# Mutational analysis of a nanobody against a putative Bacillales transposase

Target, a putative transposase from Bacillales (possibly a single domain): MYGYKLLAECLWNQYRLKLNHKKSYRLCKALDILQPQRQKRFKHPRKLPENRVITGPNQLWQMDIKYGYVAGRDRHFFVLSIIDVFTRVIVGYYRGSSCEAKHVCQTLWRAISSHSKAQDELPVVRTDNGPQFVSHLFGDMCESWEITHERIPPRTPDLNAFIESFHSLLERDVFGKEEFSTFEEAYAAVDQYMDFYNNRRMHTSLRKMPPVKFSEWVMSLDDRSKFFWPRKNVK

Starting nanobody (VHH): QVQLAESGGGLVQPGGSLRLSCSASGGGIVFHDEGWYRQAPGKQRELVASIEVFDSDDTNYADSVKGRFTISRDNVEKRVYLEMNNLKPEDTAVYYCNAATIKRDYWGQGTQVTVSS

Backbone model:
């Protein structure tokens, strides 16, 4: 986003318009293109990640946004993914040409509606500090819905490692293997991979099952303690 | 505290139209869904239409009103509308605005709609 000083330099370079910073400020204000001053509202308090033992599905969800590229349009697109730490299931995702806080809120609502019940404890949701996750809308939603939102400290990506691992697979197996001519082609590739990952991609850590099958199988067990994360020593 | 306020009810002849409106006050609450329910005398409250707050294209309608009623949302004014066309005597009821979070539903006081010649 340009400040008025950078804008004055840009106008000189492109259009040979000689403006000082004061004239550039007045022009930006007249054209309604200055960024409004930030509201003096305190952000929702940051809740740092707790050391957690995960004993089942829908206890801790990790969420992040990855960028893809559409070569035929010379434009990026966005994939928001939500992963269950226990089952490795992608419980929800979004893909589009933009990804705003409202898209995050909708995706999270749909994931909760499909995978959790309002009467049960809701998952803790863990994110980095991306602008969507620090937005007033996302914070207000978490507060309204009584969702615990943990934000990792800067430069601590290991605290969100499950979603980062998934996005590495998406990069390697989809984005790195295809050049997309259109958004529709890219979205179809993402949609197909999400279905493959959840329903057909085997994981050694999940008893060589795909995430959805593992989720069904592990919930049928009387004792799931072997699959707690982090792994416990045998008592 | 959240308060929902309905407007636009009234008396109309069969085949007529009405537009209901609902607004929420008591800011800070983020709803996932909004909608309209109705209750006729001696009957249970029933869903008429609902809309996802973050996706106005994701709507749901009772079978009895499909094609006649349209729910919509003004995301700027945060108002929910129900356009009711080709009204029938069986549409006579008190209509309630509803907004929901994962933890609870919020309800308006209701507005009477009467379809009679």
């Amino acid at each position: 986003m340009y400040g008025y000083k950078l804008l004055a330099e840009c106008l000189w370079n492109q259009y040979r318009l000689k403006l000082n910073h004061k004239k550039s400020y007045r022009l930006c204000k007249a054209l309604d293109i200055l960024q409004p001053q930030r509201q003096k509202r305190f952000k929702h308090p940051r809740k740092l990640p707790e050391n957690r033992v995960i004993t089942g599905p829908n206890q801790l969800w990790q969420m992040d946004i990855k960028y893809g590229y559409v070569a035929g349009r010379d434009r990026h697109f966005f994939v928001l993914s939500i992963i269950d730490v226990f089952t490795r299931v992608i419980v929800g995702y979004y893909r589009g040409s933009s990804c705003e806080a409202k898209h995050v809120c909708q995706t999270l609502w749909r994931a909760i509606s499909s995978h959790s019940k309002a009467q049960d404890e809701l998952p803790v949701v863990r994110t980095d500090n991306g602008p969507q996750f620090v937005s007033h809308l996302f914070g207000d939603m978490c507060e309204s819905w009584e969702i615990t939102h943990e934000r990792i400290p800067p430069r601590t990506p290991d605290l969100n490692a499950f979603i980062e691992s998934f996005h590495s697979l998406l990069e390697r197996d989809v984005f790195g293997k295809e050049e997309f001519s259109t958004f529709e082609e890219a979205y179809a590739a993402v949609d197909q991979y999400m279905d493959f990952y959840n329903n057909r991609r085997m994981h050694t850590s999940l008893r060589k099952m795909p995430p959805v099958k593992f989720s069904e199988w592990v919930m049928s067990l009387d004792d799931r303690s072997k699959f707690f994360w982090p792994r416990k020593n045998v008592k | 505290q959240v308060q929902l306020a309905e407007s636009g009810g009234g008396l109309v002849q069969p085949g007529g139209s009405l537009r209901l409106s609902c607004s929420a006050s008591g800011g800070g609450i983020v709803f996932h869904d909004e909608g309209w329910y109705r209750q006729a005398p001696g009957k249970q409250r029933e869903l008429v239409a609902s809309i996802e707050v973050f996706d106005s294209d994701d709507t749901n309608y009772a079978d009895s009103v499909k094609g006649r009623f349209t729910i919509s949302r003004d995301n700027v004014e945060k108002r929910v509308y129900l356009e009711m066309n080709n009204l029938k005597p069986e549409d006579t009821a008190v209509y309630y605005c509803n907004a929901a979070t994962i933890k609870r539903d919020y309800w308006g006081q209701g507005t009477q709609v009467t379809v009679s010649s």

The binding site is largely helical. Target Trp109, Ile112, Leu122 and Trp145 offer a nonpolar surface, met by binder His32 in CDR1 and Thr101, Ile102 and Lys103 in CDR3. Binder Val30 rests on target Leu137, Asp140 and Met141. In CDR2, binder Phe54 lies against a patch that includes target Lys102, Cys105 and Gln106, while binder Glu52, Asp55 and Asp58 form salt bridges with target Arg110.

Numbering is sequential along each chain and follows no antibody scheme; residues belong to the binder unless assigned to the target. All structures and outcomes here come from computation, and none reflects a measured affinity. Each candidate is made from, and compared with, the best design so far, called the incumbent.

## CDR1 and CDR3 around target Trp145

Candidate 1 combines Ile29 to Val with Lys103 to Arg. As far as binding the target goes, the pair is predicted to be neutral. Position 29 only grazes target Ser144 with either side chain. Arg103 keeps the lysine's packing against target Trp145 and Glu146, adding a hydrogen bond to the backbone of the former and a salt bridge to the latter. These additions bring no evident benefit, and the starting design remains the incumbent.

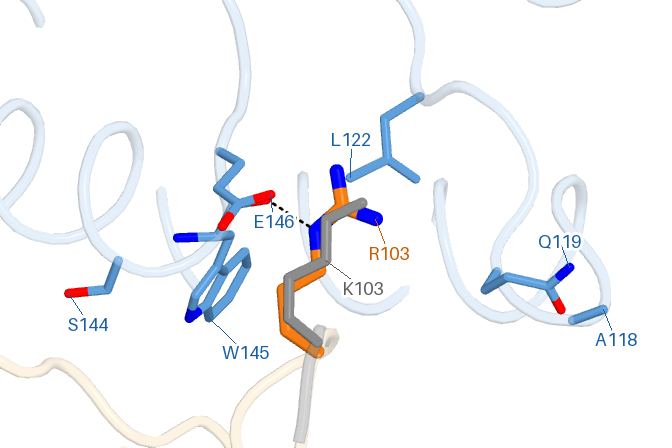
Lys103 to Arg near target Trp145 and Glu146, with the old side chain in gray, the new one in orange and target residues in blue. Here and below, any dashes link polar atoms that lie close in one sampled model; some don't hold up in repeat predictions, and the text doesn't count them.

Candidate 2 carries His32 to Tyr and Lys103 to Arg. The mutations compromise predicted affinity and are not kept. Tyr32 retains both target tryptophans and gains a hydrogen bond to target Tyr25. The binder shifts, bringing Arg103 to target Gln37 and Asp33 to target Arg26 and Lys29, while Asp55 loses its hydrogen bond to target Gln106. The new contacts apparently do not compensate for disturbing the original fit.

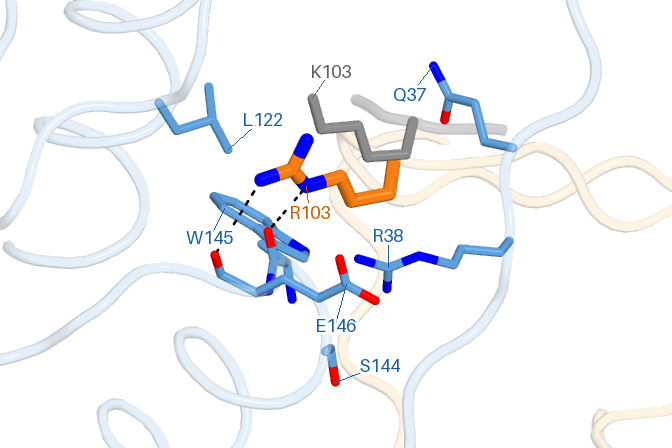
Lys103 to Arg near target Gln37, Trp145 and Glu146, with the old binder superimposed on the new pose.

Candidate 3 joins Ile29 to Val, His32 to Tyr and Lys103 to Arg. The computed effect on binding, judged against the incumbent, is a large reduction. No reliable binding pose emerges, so contacts cannot explain why a conservative change at peripheral position 29 leaves this set faring worse than the preceding pair.

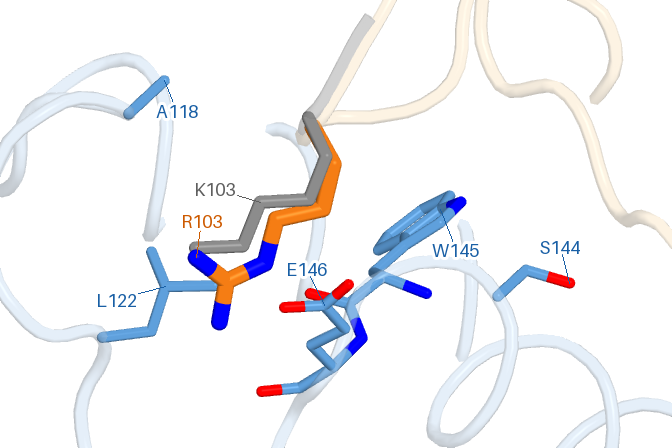
Lys103 to Arg near target Leu122, Trp145 and Glu146, with the variant placed on the earlier pose.

Candidate 4 pairs His32 to Tyr with Thr101 to Ile. For this variant, the modelled interface binds worse. Tyr32 still meets target Trp109 and Trp145, and Ile101 still meets target Trp145. The binder moves, however: Lys103 reaches the backbone of target Ala118 and Asp120, but Val30 leaves target Leu137 and Asp55 loses its bonds to target Gln106 and Arg110. The cost plausibly arises from these losses away from the mutations.

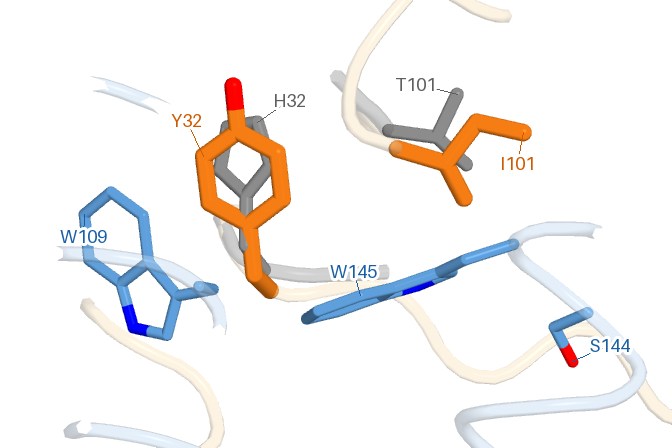
His32 to Tyr and Thr101 to Ile beside target Trp109 and Trp145, with the old binder superimposed on the new pose.

Candidate 5 introduces Val30 to Leu and Ile102 to Glu, a combination predicted to be strongly detrimental to binding. The variant cannot be placed with confidence. In the incumbent, Ile102 sits among target Trp109, Ile112, Leu122 and Trp145, where a carboxylate would probably shed water without finding a countercharge. Leucine may also fit the Val30 site poorly, and the two effects cannot be separated.

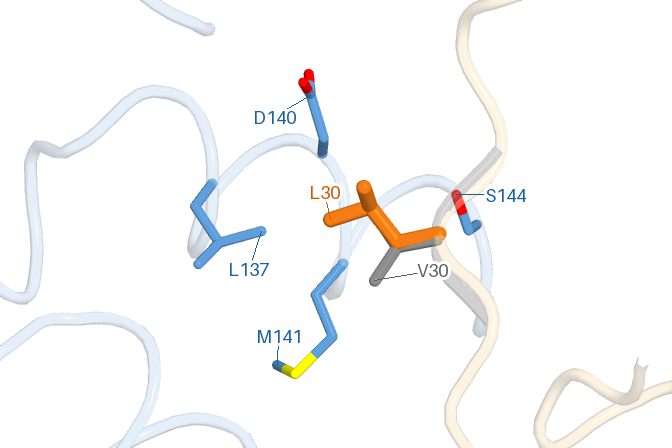
Val30 to Leu near target Leu137, Asp140 and Met141, with the variant placed on the earlier pose.

Candidate 6 carries Asp33 to Tyr and Thr101 to Arg. These mutations severely compromise expected affinity. Asp33 originally just brushes target Trp109, and Thr101 lies against target Trp145. Both replacements are much larger and might crowd the tryptophans, although there is no dependable structure of the complex to confirm this.

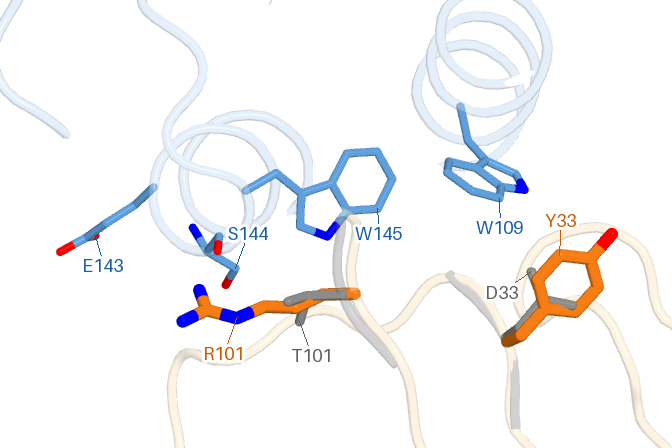
Asp33 to Tyr and Thr101 to Arg near target Trp109 and Trp145, with the variant placed on the earlier pose.

## Polar contacts flanking the tryptophans

Candidate 7 changes Glu52 to Val and Lys103 to Val. The predicted effect on binding is a large reduction, with no well-defined pose. Valine cannot reproduce the salt bridge from Glu52 to target Arg110, and it probably lacks the reach that lets Lys103 lie along target Trp145 and Glu146. Either loss could be responsible.

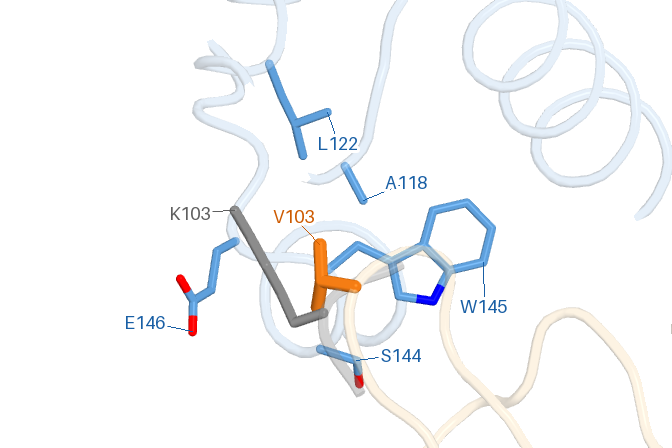
Lys103 to Val near target Trp145 and Glu146, with the variant placed on the earlier pose.

Candidate 8 combines Gly28 to Asp, Val30 to Pro and Asp58 to Glu. This variant is computed to bind far worse, and its position on the target is uncertain. In the incumbent, Gly28 makes a backbone hydrogen bond to target Ser144, and Val30 does so to target Ser144 and Trp145. Proline has no amide hydrogen and could disrupt this arrangement. Asp28 might also be repelled by target Asp140, while Glu58 lengthens a side chain already paired with target Arg110. The starting design is still the incumbent.

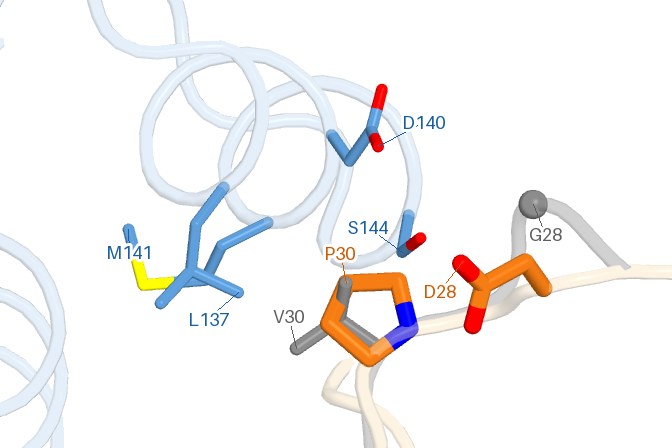
Gly28 to Asp and Val30 to Pro near target Asp140, Met141 and Ser144, with the variant placed on the earlier pose.

## CDR3 and the surface around target Leu122

Candidate 9 introduces Gly28 to Thr, His32 to Tyr and Ile102 to Pro. For predicted binding, the set is beneficial, and it becomes the incumbent. Thr28 trades the backbone bond to target Ser144 for packing against target Asp140. Tyr32 keeps both target tryptophans, and Pro102 preserves the isoleucine's nonpolar contacts apart from target Ile112. As the pose adjusts, Lys103 leaves target Trp145 for target Leu122 and the backbone of target Asp120.

Proline may stiffen CDR3 in a useful shape, but no single mutation can be credited. Tyr32 also occurs in three rejected candidates, which suggests that its value depends on the accompanying changes.

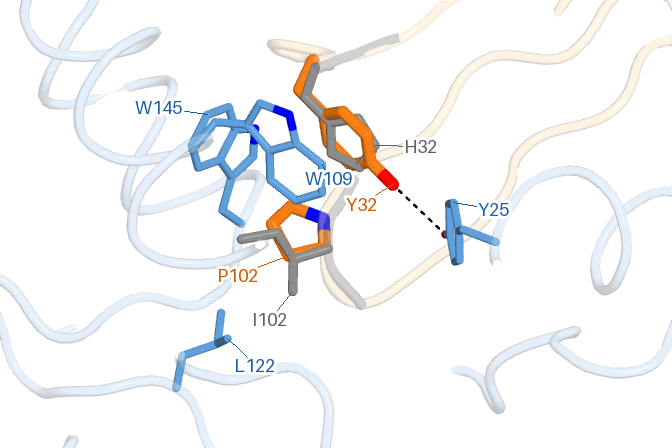
Ile102 to Pro and His32 to Tyr among target Trp109, Leu122 and Trp145, with the old binder superimposed on the new pose.

Candidate 10 adds Thr101 to Ile and Lys103 to Arg. The mutations boost predicted affinity, and both are carried forward. Ile101 presents a more hydrophobic surface to target Trp145. Arg103 gives up contact with target Glu146 but hydrogen bonds to target Ser116 and the backbone of target Lys117, Ala118 and Asp120, while resting on target Ala118 and Leu122. Its guanidinium group can donate in several directions, which suits a loop rich in backbone carbonyls. Both mutations appear earlier without a gain, so the repositioned CDR3 may be what makes them useful here.

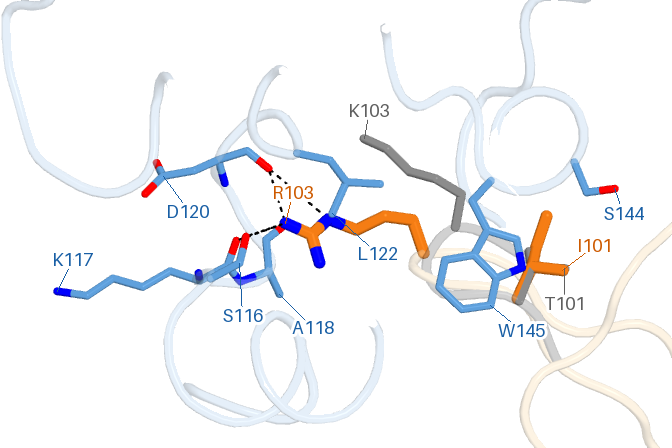
Lys103 to Arg and Thr101 to Ile with target Ser116, Lys117, Ala118, Asp120 and Trp145.

## CDR2 and the helix bearing target Gln106

Candidate 11 carries Ser50 to Trp and Phe54 to Met. Judged against the incumbent, the modelled effect on binding is a reduction. Ser50 has only marginal contact with target Arg26, and Trp50 finds no stable partner. Met54 keeps the phenylalanine's contacts and adds target Met141, but the binder shifts so that Phe31 replaces Val30 on target Leu137, Asp140 and Met141. Losing the aromatic ring or accommodating the bulky tryptophan may cause this rearrangement.

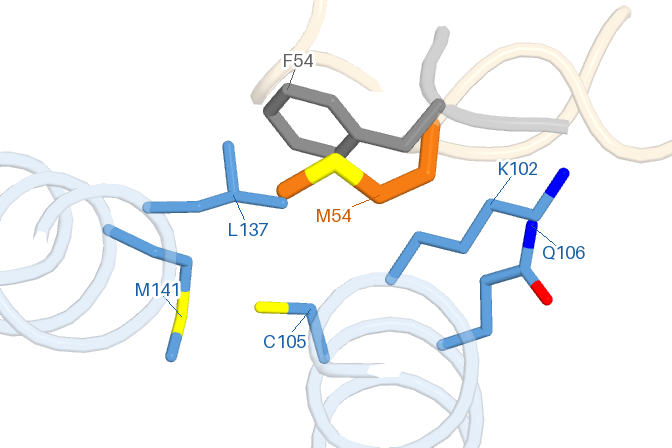
Phe54 to Met near target Cys105, Leu137 and Met141, with the old binder superimposed on the new pose.

Candidate 12 changes Glu52 to Arg and Phe54 to Ser. The resulting interface is predicted to bind far worse. Glu52 pairs with target Lys22 and Arg110 in the incumbent, whereas Arg52 holds no lasting contact, as would be expected from like charges. Ser54 merely skims target Gln106, giving up the ring's packing against target Lys102, Cys105 and Leu137. In the altered pose, Asp55 and Asp58 also lose their salt bridges to target Arg110.

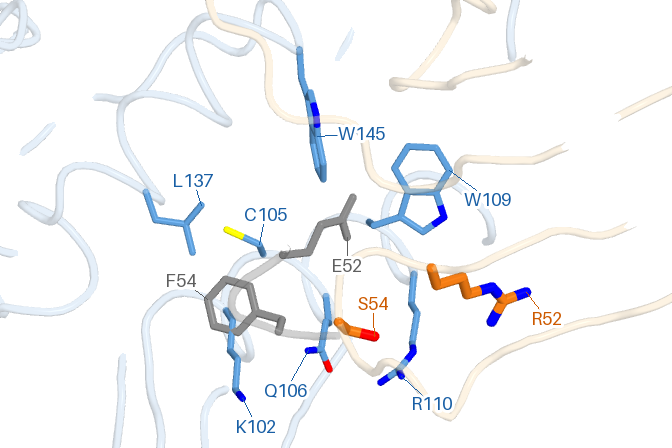
Glu52 to Arg and Phe54 to Ser with target Cys105, Gln106, Arg110 and Leu137.

Candidate 13 pairs Val30 to Leu with Phe54 to Leu. As far as computed binding goes, the pair is detrimental. Leu30 loses the valine's backbone hydrogen bonds and scarcely reaches target Leu137, with Phe31 again taking over that patch. Leu54 loses target Gln106, and the shifted pose separates Tyr32 from both target tryptophans and breaks the bridge from Asp55 to target Arg110. Both replacements are hydrophobic, so shape appears to matter at one or both sites. Candidate 10 remains the incumbent.

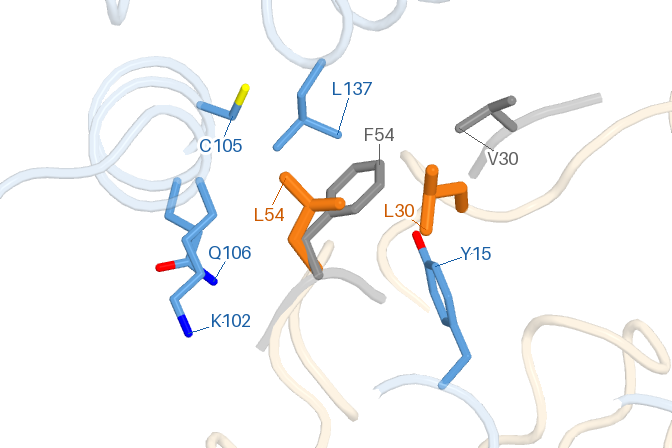
Val30 to Leu and Phe54 to Leu near target Lys102, Cys105 and Leu137, with the old binder superimposed on the new pose.

## Charged side chains of CDR2 and CDR3

Candidate 14 introduces Ile101 to Tyr, Arg103 to Leu and Arg104 to Lys. The mutations sharply compromise predicted affinity, and no trustworthy pose is found. Leucine cannot supply the hydrogen bonds that Arg103 makes to the target loop, and tyrosine may be too large for the Ile101 site on target Trp145. Arg104 has no consistent target contact, making its replacement a less likely cause.

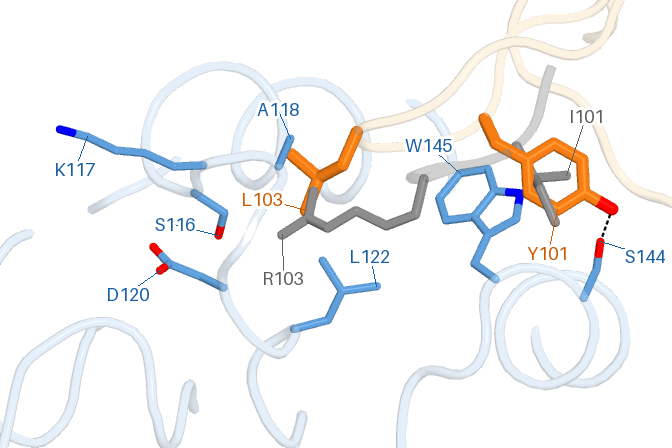
Arg103 to Leu and Ile101 to Tyr with target Ser116, Ala118, Asp120 and Trp145.

Candidate 15 combines Glu52 to Asp with Ala100 to Lys. The expected effect on binding is an improvement, and this design becomes the incumbent. The shorter Asp52 keeps the salt bridge to target Arg110, releases target Lys22 and gains a hydrogen bond to target Gln106. The pose shifts, bringing Phe54 onto target Trp109 while Asp55 loses its bridge to target Arg110. Ala100 lightly touches target Tyr25 and Lys29, and Lys100 has no persistent partner. The contacts point to a better seating of CDR2, although an indirect contribution from Lys100 cannot be excluded.

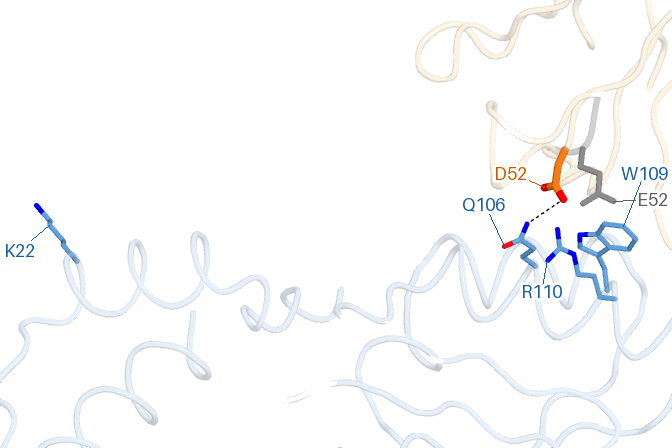
Glu52 to Asp with target Lys22, Gln106, Trp109 and Arg110.

Candidate 16 carries Asp52 to Met, Phe54 to Ser and Arg103 to Lys. For this variant, the modelled interface binds far worse. Met52 touches target Trp109 but forfeits the polar bonds to target Gln106 and Arg110. Of the ring's partners, Ser54 retains only target Gln106. Lys103 keeps target Leu122 but exchanges the arginine's hydrogen bond network for a salt bridge to target Glu121. Several anchors change together, so their shares of the loss are unknown.

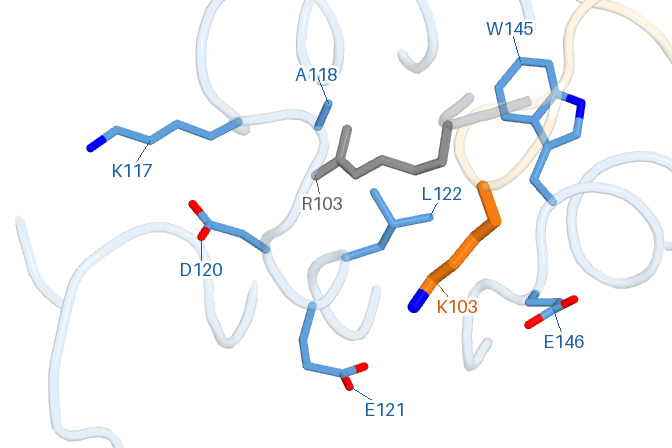
Arg103 to Lys with target Ala118, Asp120, Glu121 and Leu122.

## The interface as a whole

The best design overall is candidate 15: QVQLAESGGGLVQPGGSLRLSCSASGGTIVFYDEGWYRQAPGKQRELVASIDVFDSDDTNYADSVKGRFTISRDNVEKRVYLEMNNLKPEDTAVYYCNAKIPRRDYWGQGTQVTVSS

It differs from the start by Gly28 to Thr, His32 to Tyr, Glu52 to Asp, Ala100 to Lys, Thr101 to Ile, Ile102 to Pro and Lys103 to Arg. Its interface is modelled with confidence, and it is predicted to bind far better than the starting nanobody.

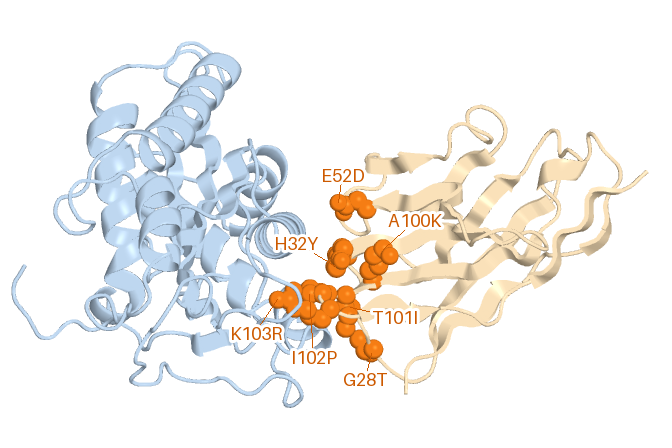
The final complex, with the target in pale blue, the binder in pale orange and side chains that differ from the start as orange spheres.

The predictions favor a nonpolar center, with Tyr32, Ile101 and Pro102 gathered around target Trp145 and an aromatic Phe54 spanning target Lys102, Cys105, Gln106, Trp109 and Trp145. They favor a compact valine at position 30, which packs against target Leu137, Asp140 and Met141 while keeping its backbone hydrogen bonds. At the polar edges, they favor aspartates at 52 and 58 facing target Arg110, and an arginine at 103 bonding to the target loop from Ser116 to Asp120.

Because every candidate changes several residues, the preferences at individual positions remain inferences. With that limit, the predictions argue against leucine or proline at 30, removing the acid at 52, replacing the ring at 54, arginine or tyrosine at 101, a negative charge at 102, and a purely hydrophobic side chain at 103.